The target is an N-acetyltransferase domain-containing protein from Thermoplasmatales.

Target sequence: MKDKVVVREMSAADIDGSVDLILRLKKLNGEFDSIFVVSDKAKKDAEDRLKEAVKNPERHISLLAERGGKVLGVMLINILDRCYYLPEKEARITDFYIMPEFRRSGAGKMLISRSYEELKKRKISIITAEFPSQNLIALRFYKSLGYREIVGIYGKVLEEE

Starting minibinder sequence: EDEEEEEENIREDTLDYARDELEDFKEQFEELADNEDPSPEERREALEELRRDFRRLQEFLERFVRRHGVNSDDADEVRERMEELQEEFEDFV

Backbone model:
């Protein structure tokens, strides 16, 4: 009974537990590309971002998955203006992380499904996701859900020598 | 205390990612092997995608070992599983 995964909106009480998951995600990103260098301020940055997101639900959707009161996954979404294009809004998943021991539990699809419910309420018809290009688990996950590549971001680190 | 625990968490998360990726690859390979009716073009495209993904995973693991200077036993276990799957995949093709 209380062993079921529950997906719900994040509240201020969930910020500390969610920060840990966000930091795990950001550190893992560094393993996909050396451009993702996690700073000493990352914990504060995550705290500040989550506080803003919870305070501004019009521009953010912040979801979590839990089991028995333990936070096991998070999904952060920004609501963005599609300047120059129609429809005028899109939802962008900027952070999506599930603790390793729960990745085969269906929590990821539950978080996705809940995000679709929230977007339907807001009449937002475009959802996008961003993740390091070498994160093949994320790539395959989104492709299995019908997502496709829309925009590429190509980078170069400039040398000072 | 906190720096040592944090580094261990990063190593564990990275190895867990690699293990999950191998499991995902195995599932995709088994689905391709069980699909009796793909067009020849669909089959070739799926195989090429799997080859590219396998190479990316190998590179990921090699970078992990270089960056962390970690005990090679855990990385070797994942590498050996990866090599076994690669051989099975190449025999299928």

Every structure and binding outcome here comes from computation, not from experimental measurement.

The first step changes Arg56 to Phe and Arg67 to Met in the binder's second helix, and underperforms the starting design in silico. Arg56 rested against the target's Leu136, while Arg67 formed a salt bridge with the target's Glu31 and a hydrogen bond to its Gly30 backbone. Methionine cannot replace those polar interactions, but the variant has no reliable modelled position, and neither substitution can be singled out.

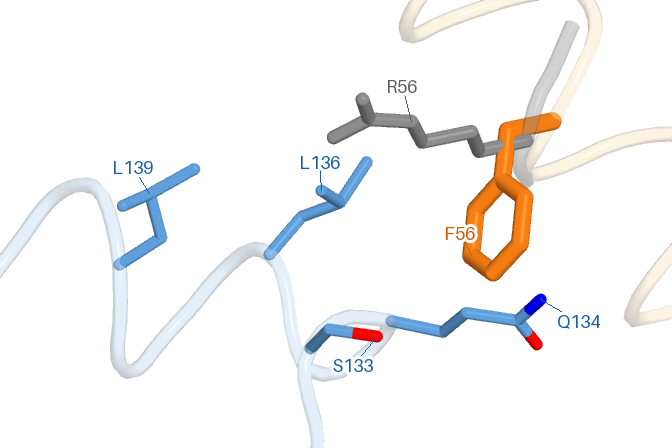
Arg56 to Phe near the target's Gln134 and Leu136, with the old side chain gray, the new one orange and target residues blue. The close-ups each come from a single predicted structure, whose polar contacts are dashed; the text follows the consensus of the predictions, so the two can differ.

Changing the binder's Arg56 to Glu alone is predicted to be deleterious. With this contact to the target's Leu136 altered, the binding arrangement again becomes uncertain. An added negative charge one turn from the binder's Asp53 may be unfavorable.

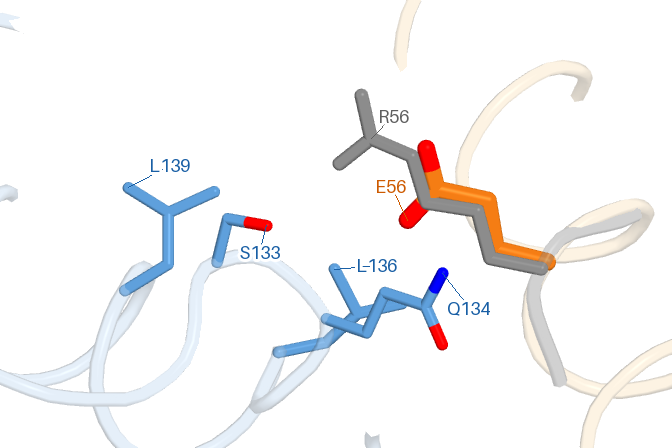
Arg56 to Glu near the target's Ser133, Gln134, Leu136 and Leu139.

With Asp24 to Met and Phe64 to Asn, the binder is predicted to bind more weakly. Asp24, in the first helix, only grazed the target's Arg104, Ile137 and Arg140, and Phe64, in the second, grazed its Glu31. Such light contacts do not explain why the variant cannot be placed with confidence.

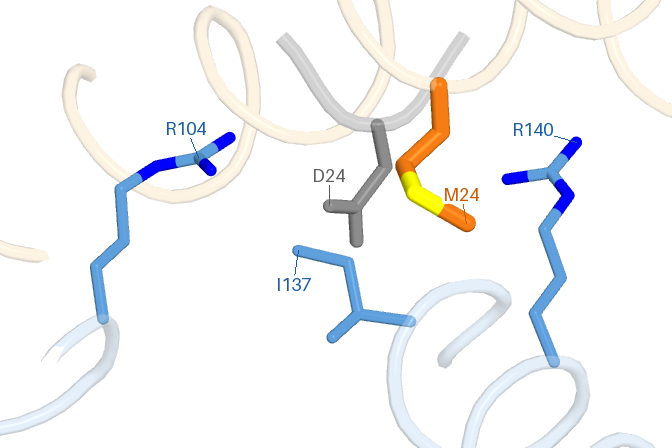
Asp24 to Met near the target's Arg104, Ile137 and Arg140.

Next, Glu21 to Met, Gln28 to Asp and Arg63 to Trp together underperform in silico. The binder's Glu21 lay against the target's Leu136 and Ile137 and paired with its Arg140. Gln28 also leaned on that arginine, and Arg63 brushed the target's Glu31 and Phe32. No dependable complex emerges, so the missing Glu21 charge is only one possible cause.

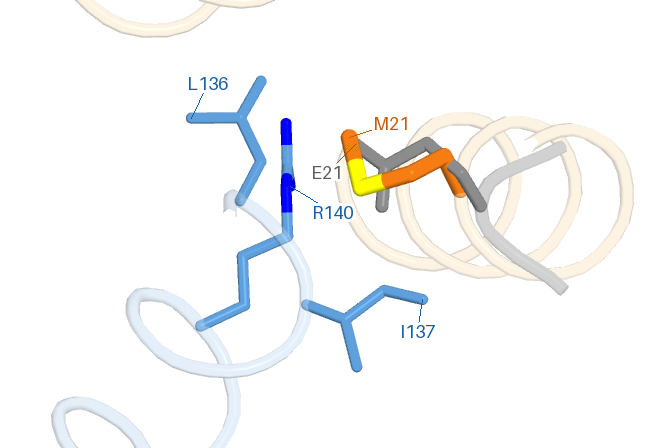
Glu21 to Met beside the target's Leu136, Ile137 and Arg140.

Ile10 to Leu and Asp20 to Met, both in the first helix, are predicted to be strongly beneficial. Leu10 keeps isoleucine's contact with the target's Lys27 and also reaches its Glu31. Met20 trades a salt bridge with the target's Arg103 for packing against that arginine and Ile137. Long charged side chains have nonpolar stems, which may suit these hydrophobic partners.

Elsewhere, the binder's Asn9 and Glu12 engage the target's Arg24, and Glu12 meets its Pro100, while the binder's Thr14, Glu27 and Gln28 lose contacts. The helix seems to settle differently, and the credit cannot be divided. Both substitutions enter the best design so far.

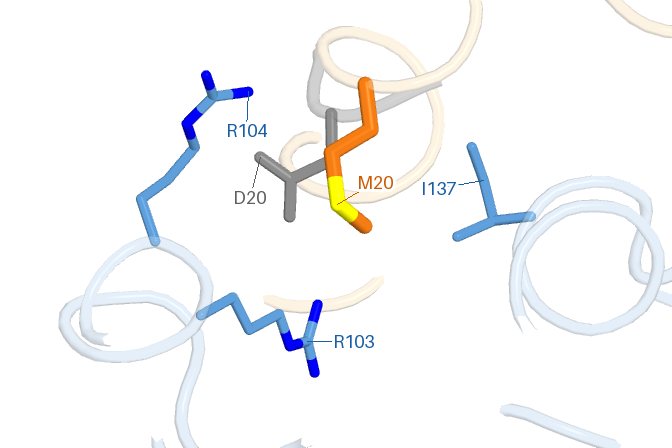
Asp20 to Met near the target's Arg103, Arg104 and Ile137.

Replacing the new Met20 with Lys is predicted to be harmful. Lysine gives up the packing on the target's Arg103 and only skims its Ile137. A positive charge probably sits poorly between an arginine and a hydrophobic side chain, so Met20 stays.

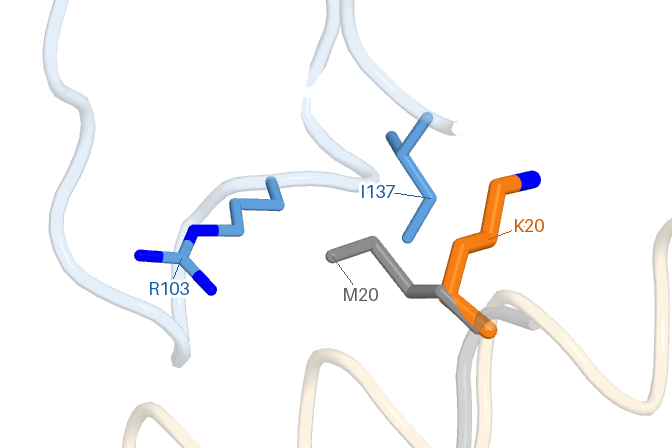
Met20 to Lys beside the target's Arg103 and Ile137.

The pair Glu12 to Asp and Asp73 to Glu is predicted to bind far more weakly. The binder's Glu12 reached the target's Arg24 and Pro100, but the shorter aspartate holds neither. Neighboring Asp13 also loses its contacts with the target's Leu28, Tyr97 and Arg103, although Glu21 gains a hydrogen bond to the target's Ile137 backbone. Position 73, in the third helix, has no lasting target contact either way, making position 12 the likelier cause.

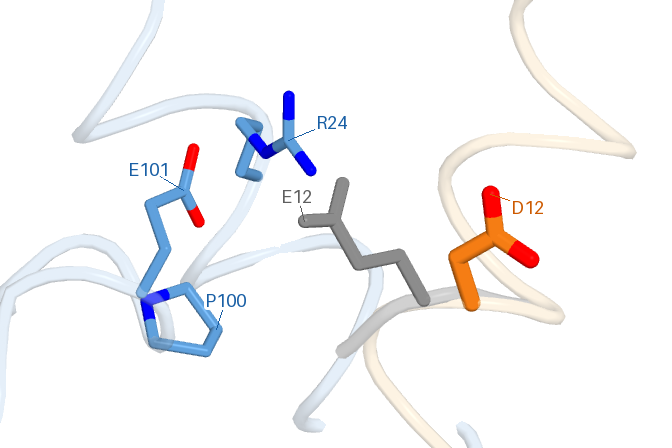
Glu12 to Asp near the target's Arg24, Pro100 and Glu101.

Phe25 to Leu, in the first helix, outperforms the best design so far in silico and is carried forward. Phenylalanine made no stable contact with the target, and leucine just brushes its Arg140. That hardly explains the gain, which might instead reflect how the binder's own helices fit together.

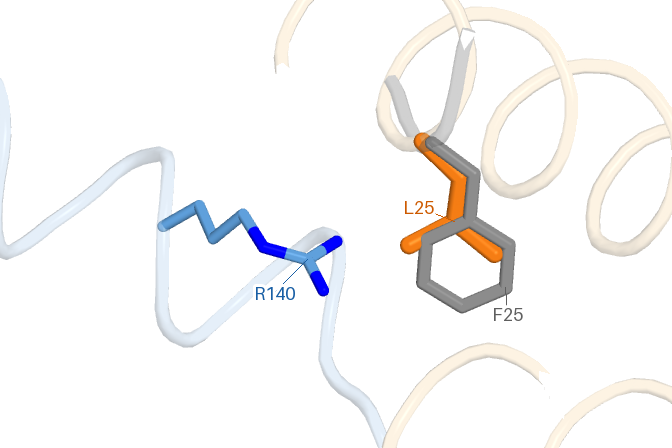
Phe25 to Leu near the target's Arg140.

Combining Glu12 to Asp with Glu21 to Leu is predicted to be strongly deleterious. The binder's Asp12 again falls short of the target's Arg24 and Pro100, and Asp13 again releases the target's Leu28, Tyr97 and Arg103. Leu21 packs against the target's Leu136 and Ile137 but cannot pair with its Arg140. The repeated losses suggest that Glu12's length helps seat its neighbor.

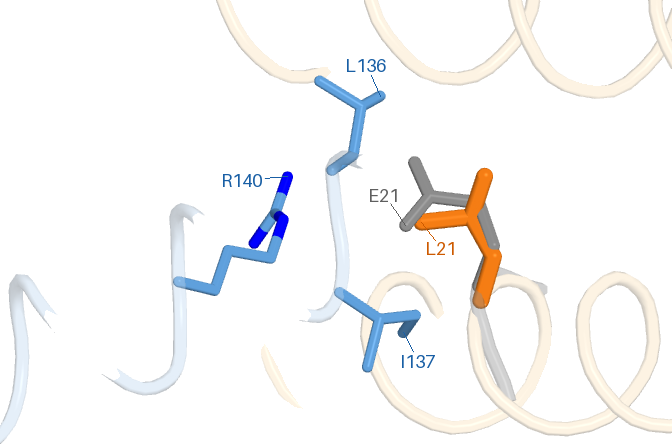
Glu21 to Leu beside the target's Leu136, Ile137 and Arg140.

A step with Asp13 to Glu and Glu21 to Arg underperforms by a wide margin in silico. The binder's Glu13 preserves the salt bridges to the target's Arg24 and Arg103 and the contacts with its Leu28 and Tyr97, and adds Pro100. However, the binder's Asn9 and Glu12 lose their hold, perhaps displaced by the longer side chain. Arg21 lies against the target's Leu136 and Ile137 but puts a like charge near its Arg140. Either change could be responsible.

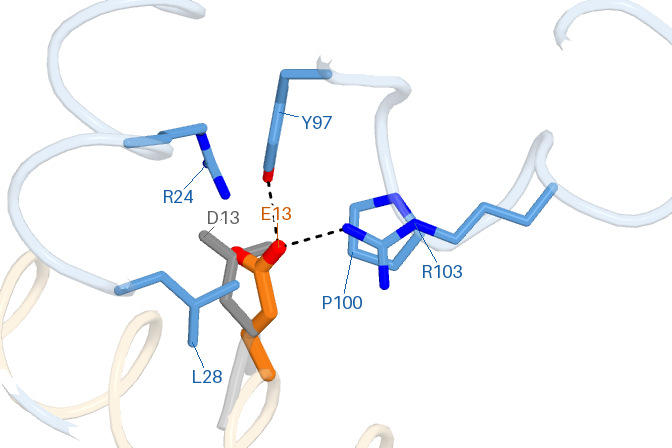
Asp13 to Glu among the target's Arg24, Leu28, Tyr97, Pro100 and Arg103.

On its own, Glu21 to Leu is predicted to weaken binding. Leucine keeps the contact with the target's Leu136 and adds Ile137, but forfeits the Arg140 salt bridge, which appears to be worth more than the extra packing. The drop is smaller than when Asp12 accompanied it, implicating that substitution too.

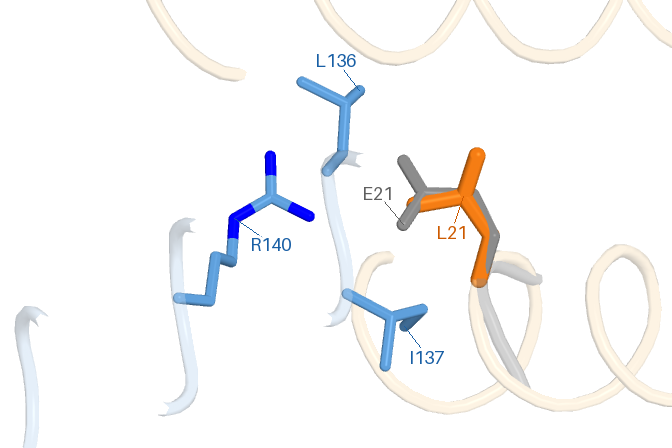
Glu21 to Leu as a single substitution, with the target's Leu136, Ile137 and Arg140.

Lys26 to Glu is predicted to be neutral and is not kept. The binder's Arg63 gains a hydrogen bond to the target's Glu31 backbone, but neither residue at position 26 engages the target, which probably explains why reversing the charge matters so little.

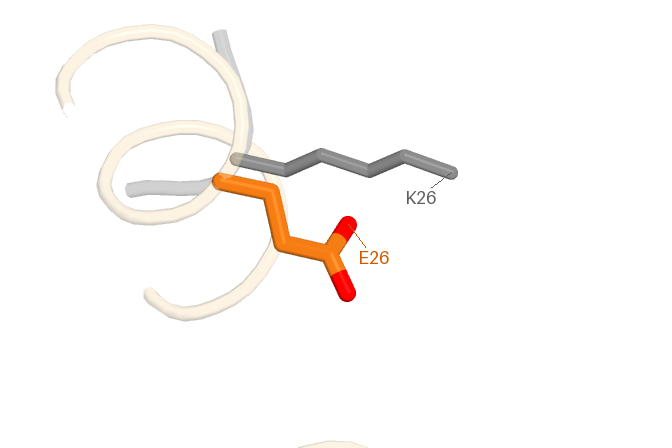
Lys26 to Glu, with no target residue close enough to be drawn.

Together, Glu6 to Asp, Asp16 to Asn and Glu21 to Ile are predicted to be very harmful. The binder's Asp6 retains the salt bridge to the target's Lys27. Asn16 stays against the target's Pro100 but loses Arg103, and Ile21 touches its Leu136 and Ile137 without pairing with Arg140. The binder's Glu12 also disengages. Removing acids from an arginine-rich surface is a plausible cause, though their separate costs are unknown.

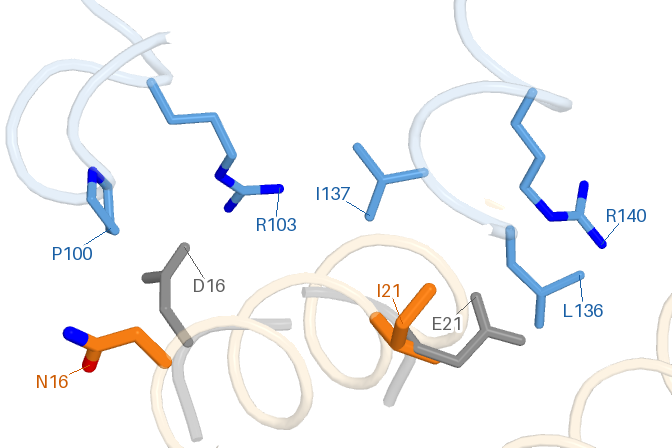
Glu21 to Ile and Asp16 to Asn near the target's Pro100, Arg103, Leu136, Ile137 and Arg140.

A binder carrying Asn9 to His, Leu10 to Phe and Asp13 to Glu is predicted to bind much more weakly. Asn9 met the target's Arg24, Leu10 its Lys27 and Glu31, and Asp13 its Arg24, Leu28, Tyr97 and Arg103. All these side chains grow, possibly crowding a snug patch, but the modelled placement is too uncertain to show new contacts.

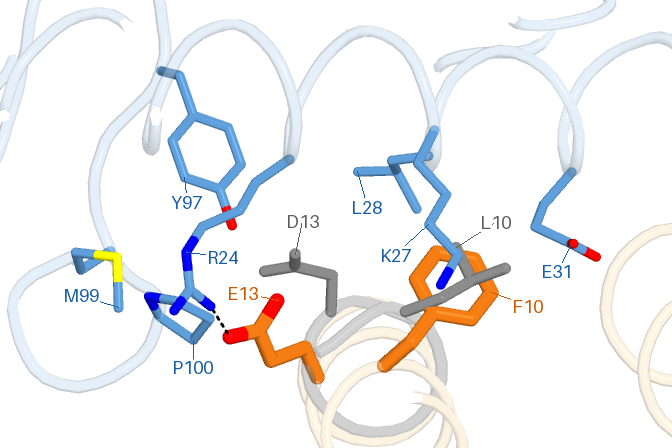
Asp13 to Glu and Leu10 to Phe near the target's Arg24, Lys27, Leu28, Glu31 and Tyr97.

Arg56 to Leu is predicted to be harmless, with no clear benefit, and is not adopted. In the best design so far, Arg56 only grazes the target's Gln134 and Leu136, and leucine grazes just Leu136. The positive charge seems dispensable here, although glutamate was unfavorable in the starting design.

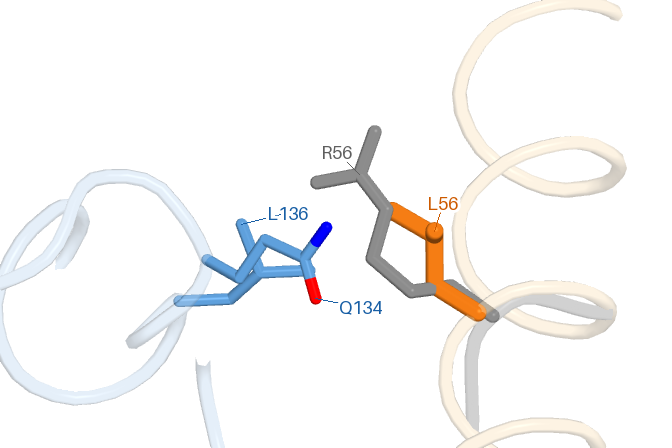
Arg56 to Leu near the target's Gln134 and Leu136.

Leu10 to Tyr underperforms severely in silico. Tyrosine keeps the packing on the target's Lys27 and Glu31 and even adds a hydrogen bond to Glu31, yet the binder's Glu12 loses the target's Arg24 and Pro100. The bulky ring may shift the helix, consistent with the poor showing of the variant containing Phe10.

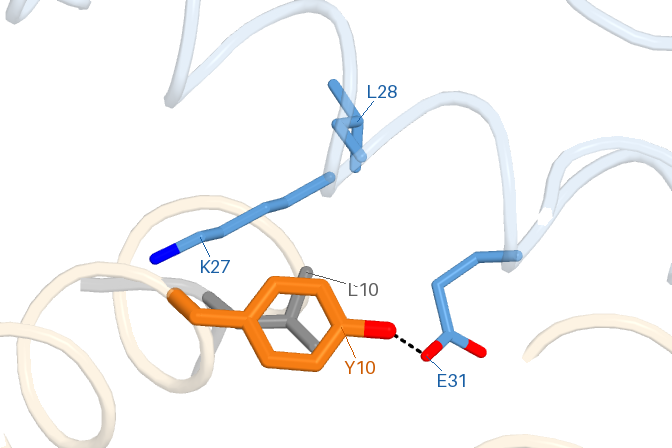
Leu10 to Tyr beside the target's Lys27, Leu28 and Glu31.

Ala75 to Leu, Phe89 to Val and Glu90 to Arg are jointly predicted to be helpful and are kept. All lie in the binder's third helix and make no sustained target contact, before or after. The binder's Phe64 now rests on the target's Glu31, so the effect may travel through the fold, but the contacts cannot assign it to one substitution.

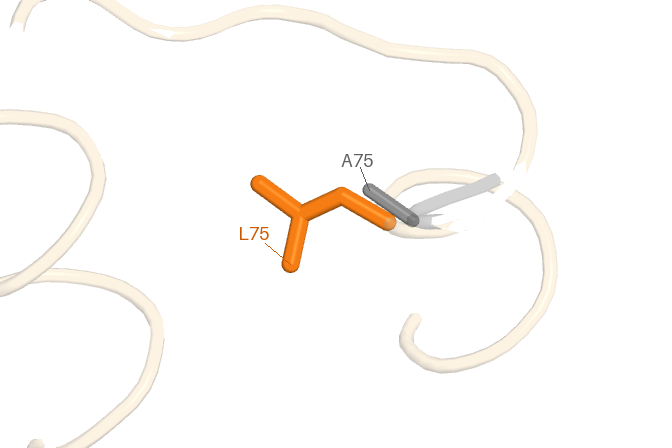
Ala75 to Leu, with no target residue near enough to be shown.

The best design overall carries Leu10, Met20, Leu25, Leu75, Val89 and Arg90. It has a confidently modelled interface and is predicted to bind far more tightly than the start.

Final sequence: EDEEEEEENLREDTLDYARMELEDLKEQFEELADNEDPSPEERREALEELRRDFRRLQEFLERFVRRHGVNSDDLDEVRERMEELQEEVRDFV

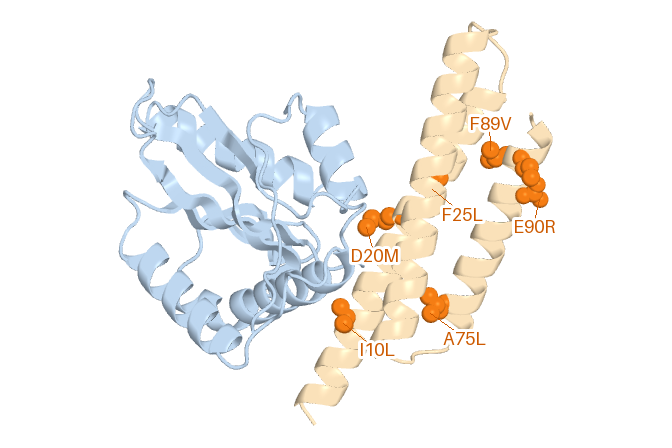
The final complex, with the target pale blue, the binder pale orange and side chains that differ from the start as orange spheres.

Against this target, the predictions favor a first helix that offers acids to basic residues: Glu6 to the target's Lys27, Glu12 and Asp13 to its Arg24, Asp13 and Asp16 to its Arg103, and Glu21 and Asp24 to its Arg140. They also favor nonaromatic hydrophobic side chains among those acids, with Leu10 on the target's Lys27 and Glu31 and Met20 on its Arg103 and Ile137.

Other modelled contacts were not tested individually. The binder's Tyr17 packs against the target's Phe32, Asn135 and Ile137 and hydrogen-bonds to the nearby backbone. From the second helix, Asp53 pairs with the target's Arg140, Phe60 covers its Glu31 and Phe32, and Arg63, Phe64, Arg67 and His68 gather around its Glu31.

The predictions argue against an aromatic ring at binder position 10, a shorter acid at 12, lysine at 20 and loss of the acid at 21. Glutamate at 13 or 56 is also suspect, the former seen only in combinations and the latter only in the starting design. An added contact appears to be a poor trade when it costs the salt bridge from Glu12 or Glu21.